Substitutions at a nanobody interface with a bacterial peroxiredoxin

The surface of the target covered by this nanobody is a largely greasy patch where helices meet neighbouring loops, with aromatic and aliphatic side chains set among polar ones and a few charges at the rim. The target is a thioredoxin-dependent peroxiredoxin from bacteria, a member of a family of enzymes that break down peroxides. Both chains are numbered sequentially from their first residue, so the nanobody numbers do not follow an antibody scheme.

Target sequence: MADKLEVGDRAPNFELPAVYGYKAGATSPSAEEGVTIKLKDFEGKQWVILVFYTFDASPEDTRLMVSLNGYNRKFQTKEVEMMGISWNGVQSHRQFIEVYQLNFTLLSDEKKEMTQKYGVVYEEDDMGQMVKKIRRSTFVIDKTGMIRAIWDDIEDLREHPKDVWAFIQKEKS

Starting nanobody sequence: QVQLQESGGGLVQPGGSLRLSCAASGSSTPFGTMGWYRQPPGKQREWVATIFIFGFPLYADSVKGRFAISRDNAKNTVYLQMNDLKPEDTAVYYCNAQNPDSSSWGQGTQVTVSS

In silico complex, binder last:
């Protein structure tokens, strides 16, 4: 199977349920329900950062999401929209956003279709059964819908947002 | 300084039940998230269940329908009710508690499912 995406490939489109994060200055999370976001909504308008993570409120993903929270406003100054993606449903995402006051959008891939198309799903043996998991990965997609950078299997979760920010600064200076 | 102490582990026959508890000390407020992880012999630690401060639970597929997570915020304690236990559930079970900028782990409690 040749499902691995590379820099220069067209990013697979998605249309996913979403939960908005806290807006600047807000003391309450967004109350909007039934939100759906498409990748193509950003074509011609903004760059997109997609951050694939394993599951809401894991210790590792909490660290990653909280660290990204500190960089989201910087991305926004460069007309970049950052969004997280996992298999969790919108109610879980709403809890995760509210508890940790995340200021960016979380996308729900409960059907596991978009994570498969992005090639971030791997299998491992769990008690005699093969279990699918999300490999933590970040994709930077430009305004034409083309992939400009990929971080696959992120290890340094606290420093990762800095690396992405350095890339954005260089590319959009 | 937050300390987590698990209890309730032990030896049980297949099909049996155990209830794990994890009490947190050193914090005057409830944690945003509490959860359970397990490390089977010779394997990496894996996620079992998570519960948010308001009581919304999440489960790994391998335990869904058999395990139930709950919390008592007044006691700063998280529980894991484990039913219909299988030899594959044998592991050291670790408690985790999180706030926005910190994560604490317990020392673990052994669960052994064997005849």

On the target, Pro59, Thr62 and Val66 lie in one helical stretch, and Gln91, Ser92, Gln95, Phe96, Val99 and Tyr100 in another. The loop from Phe55 to Ser58 lies beside them, and Asp126 and Met127 mark an edge. In the starting nanobody, Phe52 and Phe56 of CDR2 cover much of the second stretch, while Thr33 of CDR1 hydrogen-bonds to target Tyr100. Gln98 of CDR3 hydrogen-bonds through its side chain to target Thr62 and to the backbone of target Ala57. Framework residues Tyr37 and Trp105 rest against target Pro59, and Trp47 against target Phe55. Every interface here is a computer model, and the effects on binding are predictions scored from those models, not measurements. Each trial is compared with the current lead, the best design up to that point, which at first is the starting nanobody.

Trial 1. The substitutions are G32L in CDR1 and S102T in CDR3. Together they rank far better than the starting design, and both are carried forward. Gly32 has only marginal contact with target Val99 and Tyr100, whereas Leu32 lies firmly against both. Residue 102 has no steady contact after the change. Added nonpolar surface at position 32 probably helps, though this pair alone cannot divide the credit.

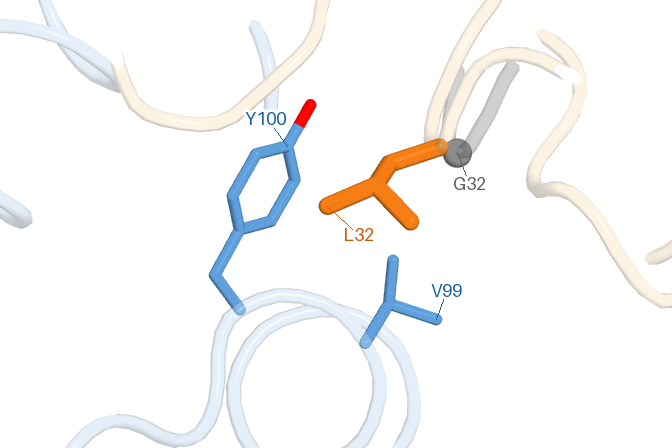
Close-up of G32L, with the old side chain in gray, the new one in orange, and target Val99 and Tyr100 in blue. Only one of the repeated predictions is pictured each time, with dashes for its possible hydrogen bonds; the discussion ignores those that don't recur across predictions.

Trial 2. The pair F52L/P100N changes CDR2 and CDR3 at once. It is predicted to diminish binding greatly, and the current lead stands. Phe52 touches target Ala57, Gln95, Phe96 and Val99; Leu52 keeps only Ala57 and Val99. Pro100 packs against target Val66 and Tyr100, but Asn100 makes only faint contact there. Lost nonpolar contact at both sites may contribute, and the shares cannot be separated.

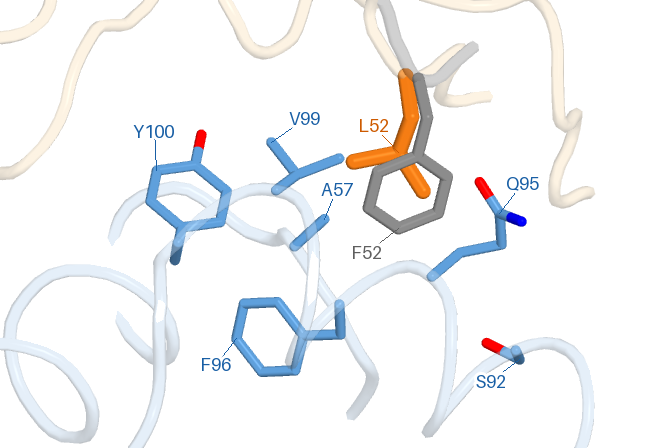
Close-up of F52L, with target Ala57, Ser92, Gln95, Phe96, Val99 and Tyr100.

Trial 3. L32A shortens the CDR1 side chain introduced in trial 1. It ranks worse than the current lead and is not kept. Ala32 still meets target Tyr100 but loses Val99, and nearby Ile53 of the binder loses Val99 as well. The smaller side chain presumably covers too little of this nonpolar spot, which supports a real contribution from Leu32.

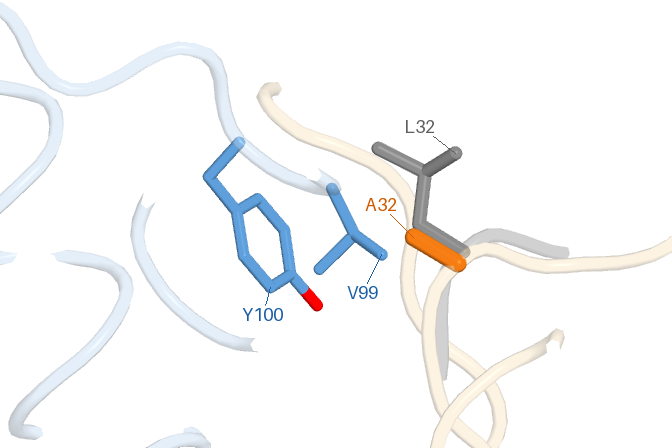
Close-up of L32A, with target Val99 and Tyr100.

Trial 4. S103N places a larger polar side chain in CDR3. The outcome is far worse, so Ser103 stays. Ser103 only grazes target Pro59, and with Asn103 the model settles on no dependable placement of the binder. Contacts therefore cannot explain the result; the greater bulk may be poorly tolerated.

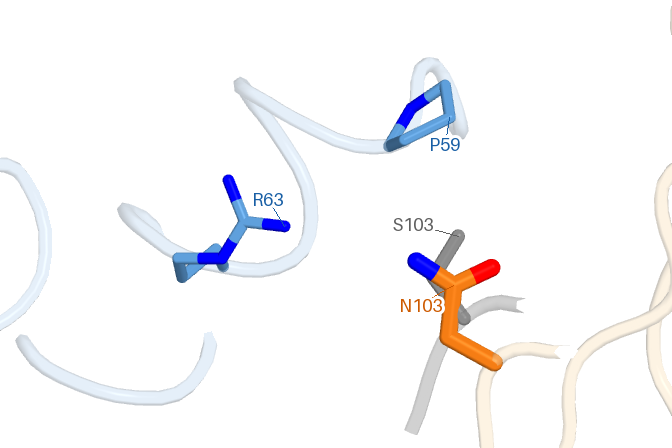
Close-up of S103N, with target Pro59 and Arg63.

Trial 5. F56S replaces a CDR2 aromatic with a small polar residue. This ranks worse, and Phe56 is retained. Phe56 spans target Gln91, Ser92 and Gln95, while Ser56 reaches only Gln95. Thr33 also loses its packing on target Tyr100. The likeliest reason is the loss of a broad side chain over this stretch of helix.

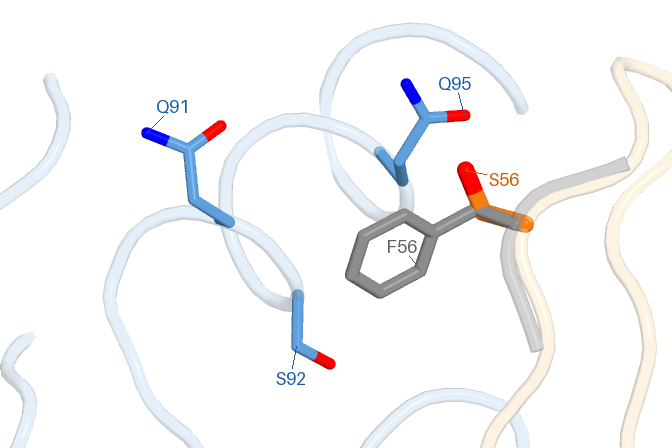
Close-up of F56S, with target Gln91, Ser92 and Gln95.

Trial 6. F56G removes the side chain at the same position altogether. Predicted binding falls far below that of the current lead, which is unchanged. Gly56 has only slight contact with target Gln95, the modelled pose shifts, and both Thr33 and Ile53 lose packing on the target. With no side chain at position 56, the loop probably has little to hold it in place.

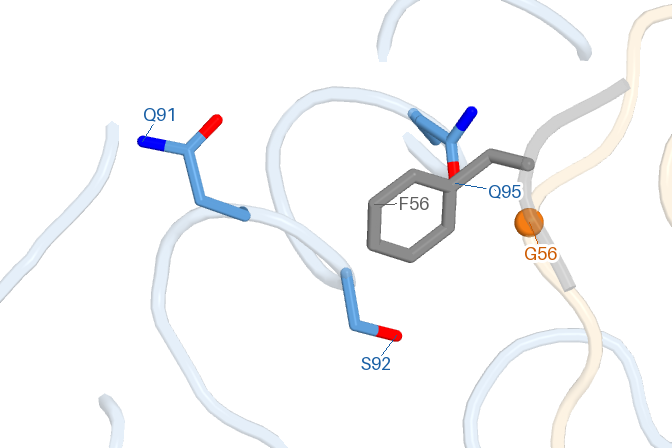
Close-up of F56G, with target Gln91, Ser92 and Gln95.

Trial 7. L32V/P100Q pairs a slightly smaller aliphatic residue in CDR1 with a polar one in CDR3. The pair ranks worse and is dropped. Val32 still covers target Val99 and Tyr100, but Gln100 touches Val66 and Tyr100 only lightly, where Pro100 packs on both. Weaker nonpolar contact at position 100 is a plausible cause, though Val32 is not cleared by this test.

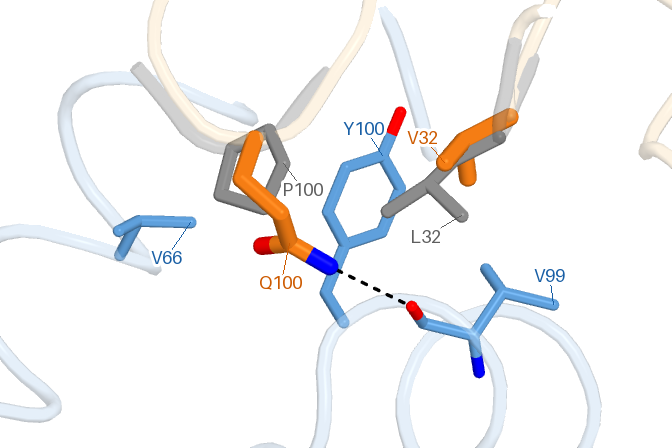
Close-up of L32V and P100Q, with target Val66, Val99 and Tyr100.

Trial 8. T33I exchanges a polar CDR1 residue for a purely nonpolar one. It is predicted to diminish binding greatly, so Thr33 remains. Ile33 packs on target Ala57, Val99 and Tyr100, more residues than Thr33 does, yet it cannot make the hydrogen bond to Tyr100. Losing that polar interaction probably outweighs the extra packing.

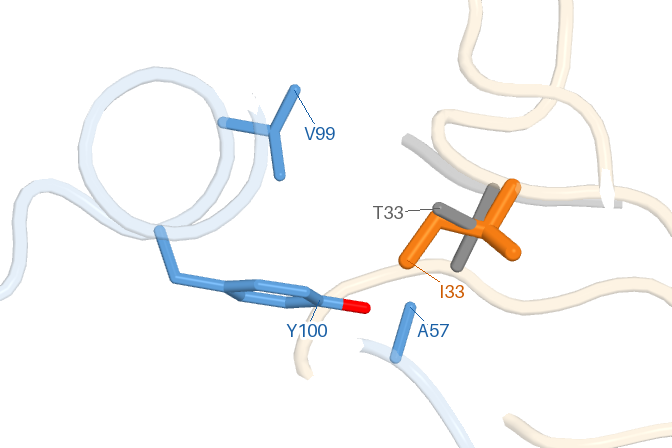
Close-up of T33I, with target Ala57, Val99 and Tyr100.

Trial 9. L32M/F56W changes one residue in CDR1 and one in CDR2. The double variant ranks far worse, leaving the current lead in place. Met32 keeps the contacts of Leu32 with target Val99 and Tyr100. Trp56 holds Gln91 and Gln95 but gives up Ser92. The larger ring system may fit this site less well than Phe, but neither change is tested alone.

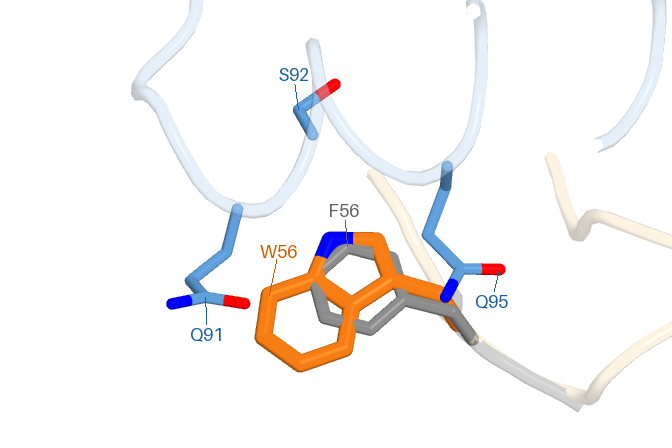
Close-up of F56W, with target Gln91, Ser92 and Gln95.

Trial 10. L58E puts a negative charge in CDR2. The result is far worse, and Leu58 is kept. Leu58 lies lightly against target Asp56, Asn88 and Ser92; with Glu58 the model offers no trustworthy placement. Repulsion between Glu58 and the like-charged Asp56 is a reasonable inference.

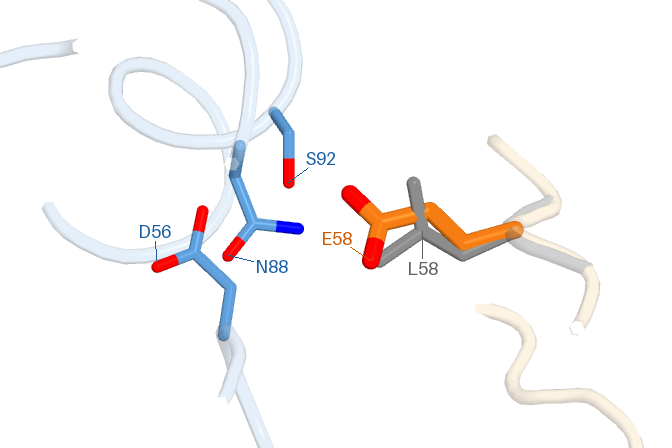
Close-up of L58E, with the variant laid onto the earlier design's pose and target Asp56, Asn88 and Ser92 shown.

Trial 11. F52Y adds a single hydroxyl group to a CDR2 aromatic. The variant ranks worse and is set aside. Tyr52 keeps all four target neighbours of Phe52, namely Ala57, Gln95, Phe96 and Val99, and the only listed loss is Thr33 packing on Tyr100. The contacts explain little here; the added polarity may be unwelcome in a mostly nonpolar site.

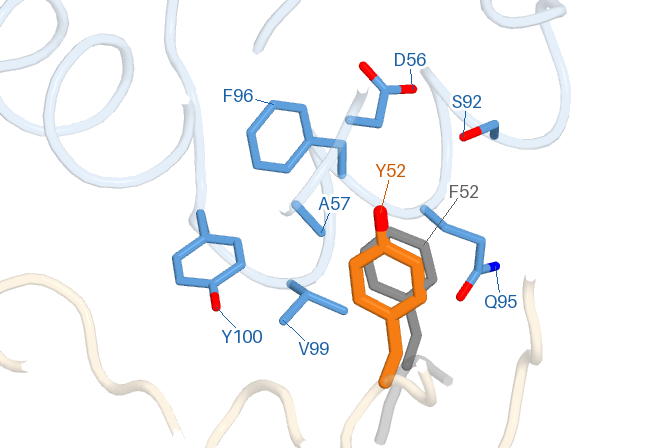
Close-up of F52Y, with target Asp56, Ala57, Ser92, Gln95, Phe96, Val99 and Tyr100.

Trial 12. F54S swaps another CDR2 aromatic for a small polar residue. It is predicted to boost binding, and it joins G32L and S102T in the current lead. Phe54 has no steady contact with the target, whereas Ser54 hydrogen-bonds to target Gln95. That polar match is the probable benefit. Thr33 loses its packing on Tyr100 but keeps its hydrogen bond, so losing that packing need not spoil a design.

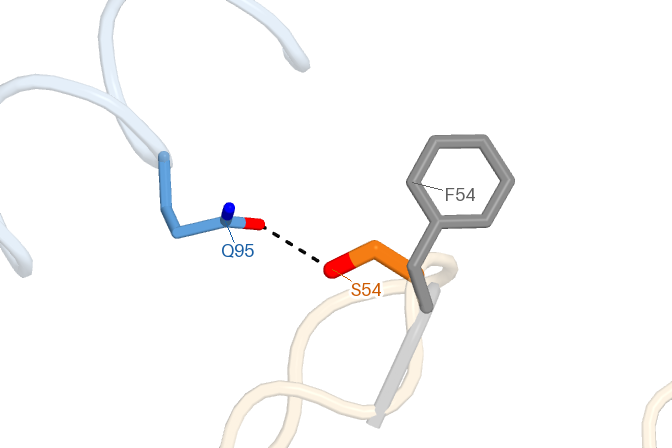
Close-up of F54S, with target Gln95.

Trial 13. L32V/P100W combines the smaller CDR1 aliphatic with a large CDR3 aromatic. The pair ranks far worse and goes no further. Val32 again keeps target Val99 and Tyr100, while Trp100 holds Tyr100 but loses Val66. The bulk of Trp may suit this site poorly, although the pairing leaves that uncertain.

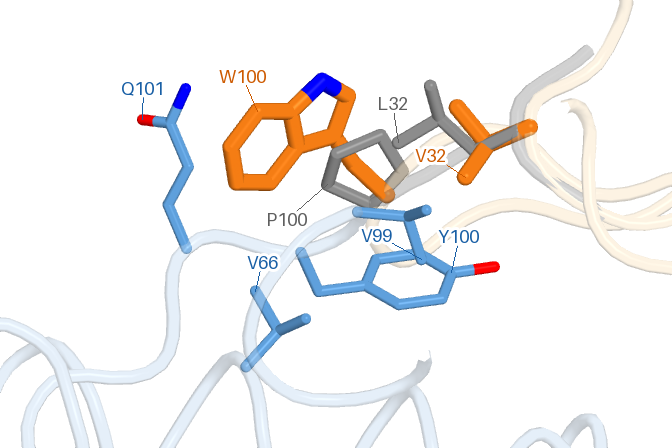
Close-up of P100W and L32V, with target Val66, Val99, Tyr100 and Gln101.

Trial 14. T33V/F56R makes one residue nonpolar and another charged. Predicted binding drops greatly, and neither change is retained. Val33 packs on target Ala57 and Tyr100 but lacks the hydrogen bond of Thr33. Arg56 reaches Gln91 and Gln95, though not Ser92. The lost hydrogen bond is a likely factor, as in the T33I variant, but the share due to Arg56 is unknown.

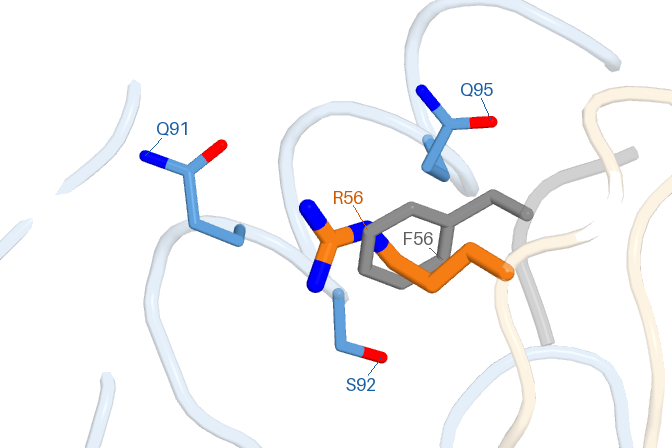
Close-up of F56R, with target Gln91, Ser92 and Gln95.

Trial 15. S54K/F56S alters two neighbouring CDR2 positions. The combination ranks worse than the current lead, which is left as it was. Lys54 forms a salt bridge with target Glu98 in place of the Ser54 hydrogen bond to Gln95, and Ser56 makes its own hydrogen bond to Gln95 but loses Gln91 and Ser92. The new charge pairing apparently does not make up for the lost aromatic coverage.

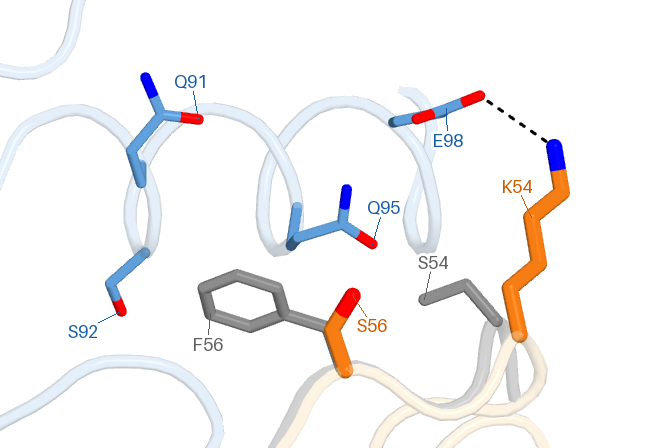
Close-up of F56S and S54K, with target Gln91, Ser92, Gln95 and Glu98.

The best design overall is therefore the lead from trial 12, which carries G32L, F54S and S102T and ranks far better than the starting nanobody.

Final nanobody sequence: QVQLQESGGGLVQPGGSLRLSCAASGSSTPFLTMGWYRQPPGKQREWVATIFISGFPLYADSVKGRFAISRDNAKNTVYLQMNDLKPEDTAVYYCNAQNPDTSSWGQGTQVTVSS

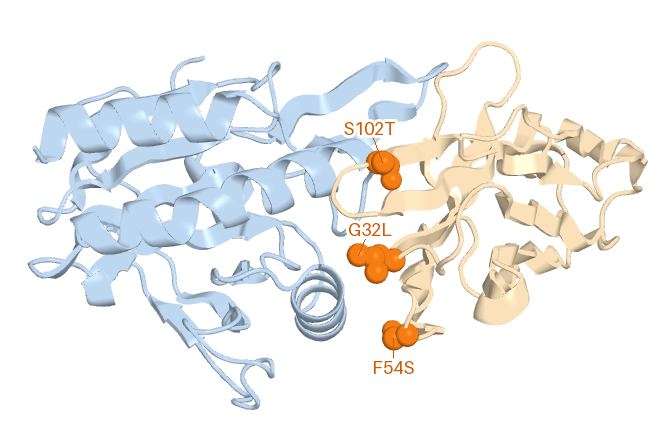
The whole final complex, with the target in pale blue, the binder in pale orange, and the side chains that differ from the start as orange spheres.

For this target, the predictions favor a nonpolar centre with a few well-placed polar contacts. Position 52 calls for Phe, since even Tyr ranks worse. Position 56 also favors Phe across target Gln91, Ser92 and Gln95: Ser and Gly each rank worse alone, while Trp and Arg fail only in company with other changes. At position 32, Leu is preferred to Ala against Val99 and Tyr100; Val and Met remain unresolved. Thr33 should keep its hydrogen bond to Tyr100, which extra nonpolar contact does not replace. A small polar residue suits position 54, near Gln95. Pro100 is best left alone until its replacements are tested singly. An acidic residue at position 58, near Asp56, and Asn at position 103 are best avoided. Gln98, Tyr37, Trp47 and Trp105 also hold the modelled interface, but no trial tests them, so keeping them is a cautious choice, not a demonstrated need.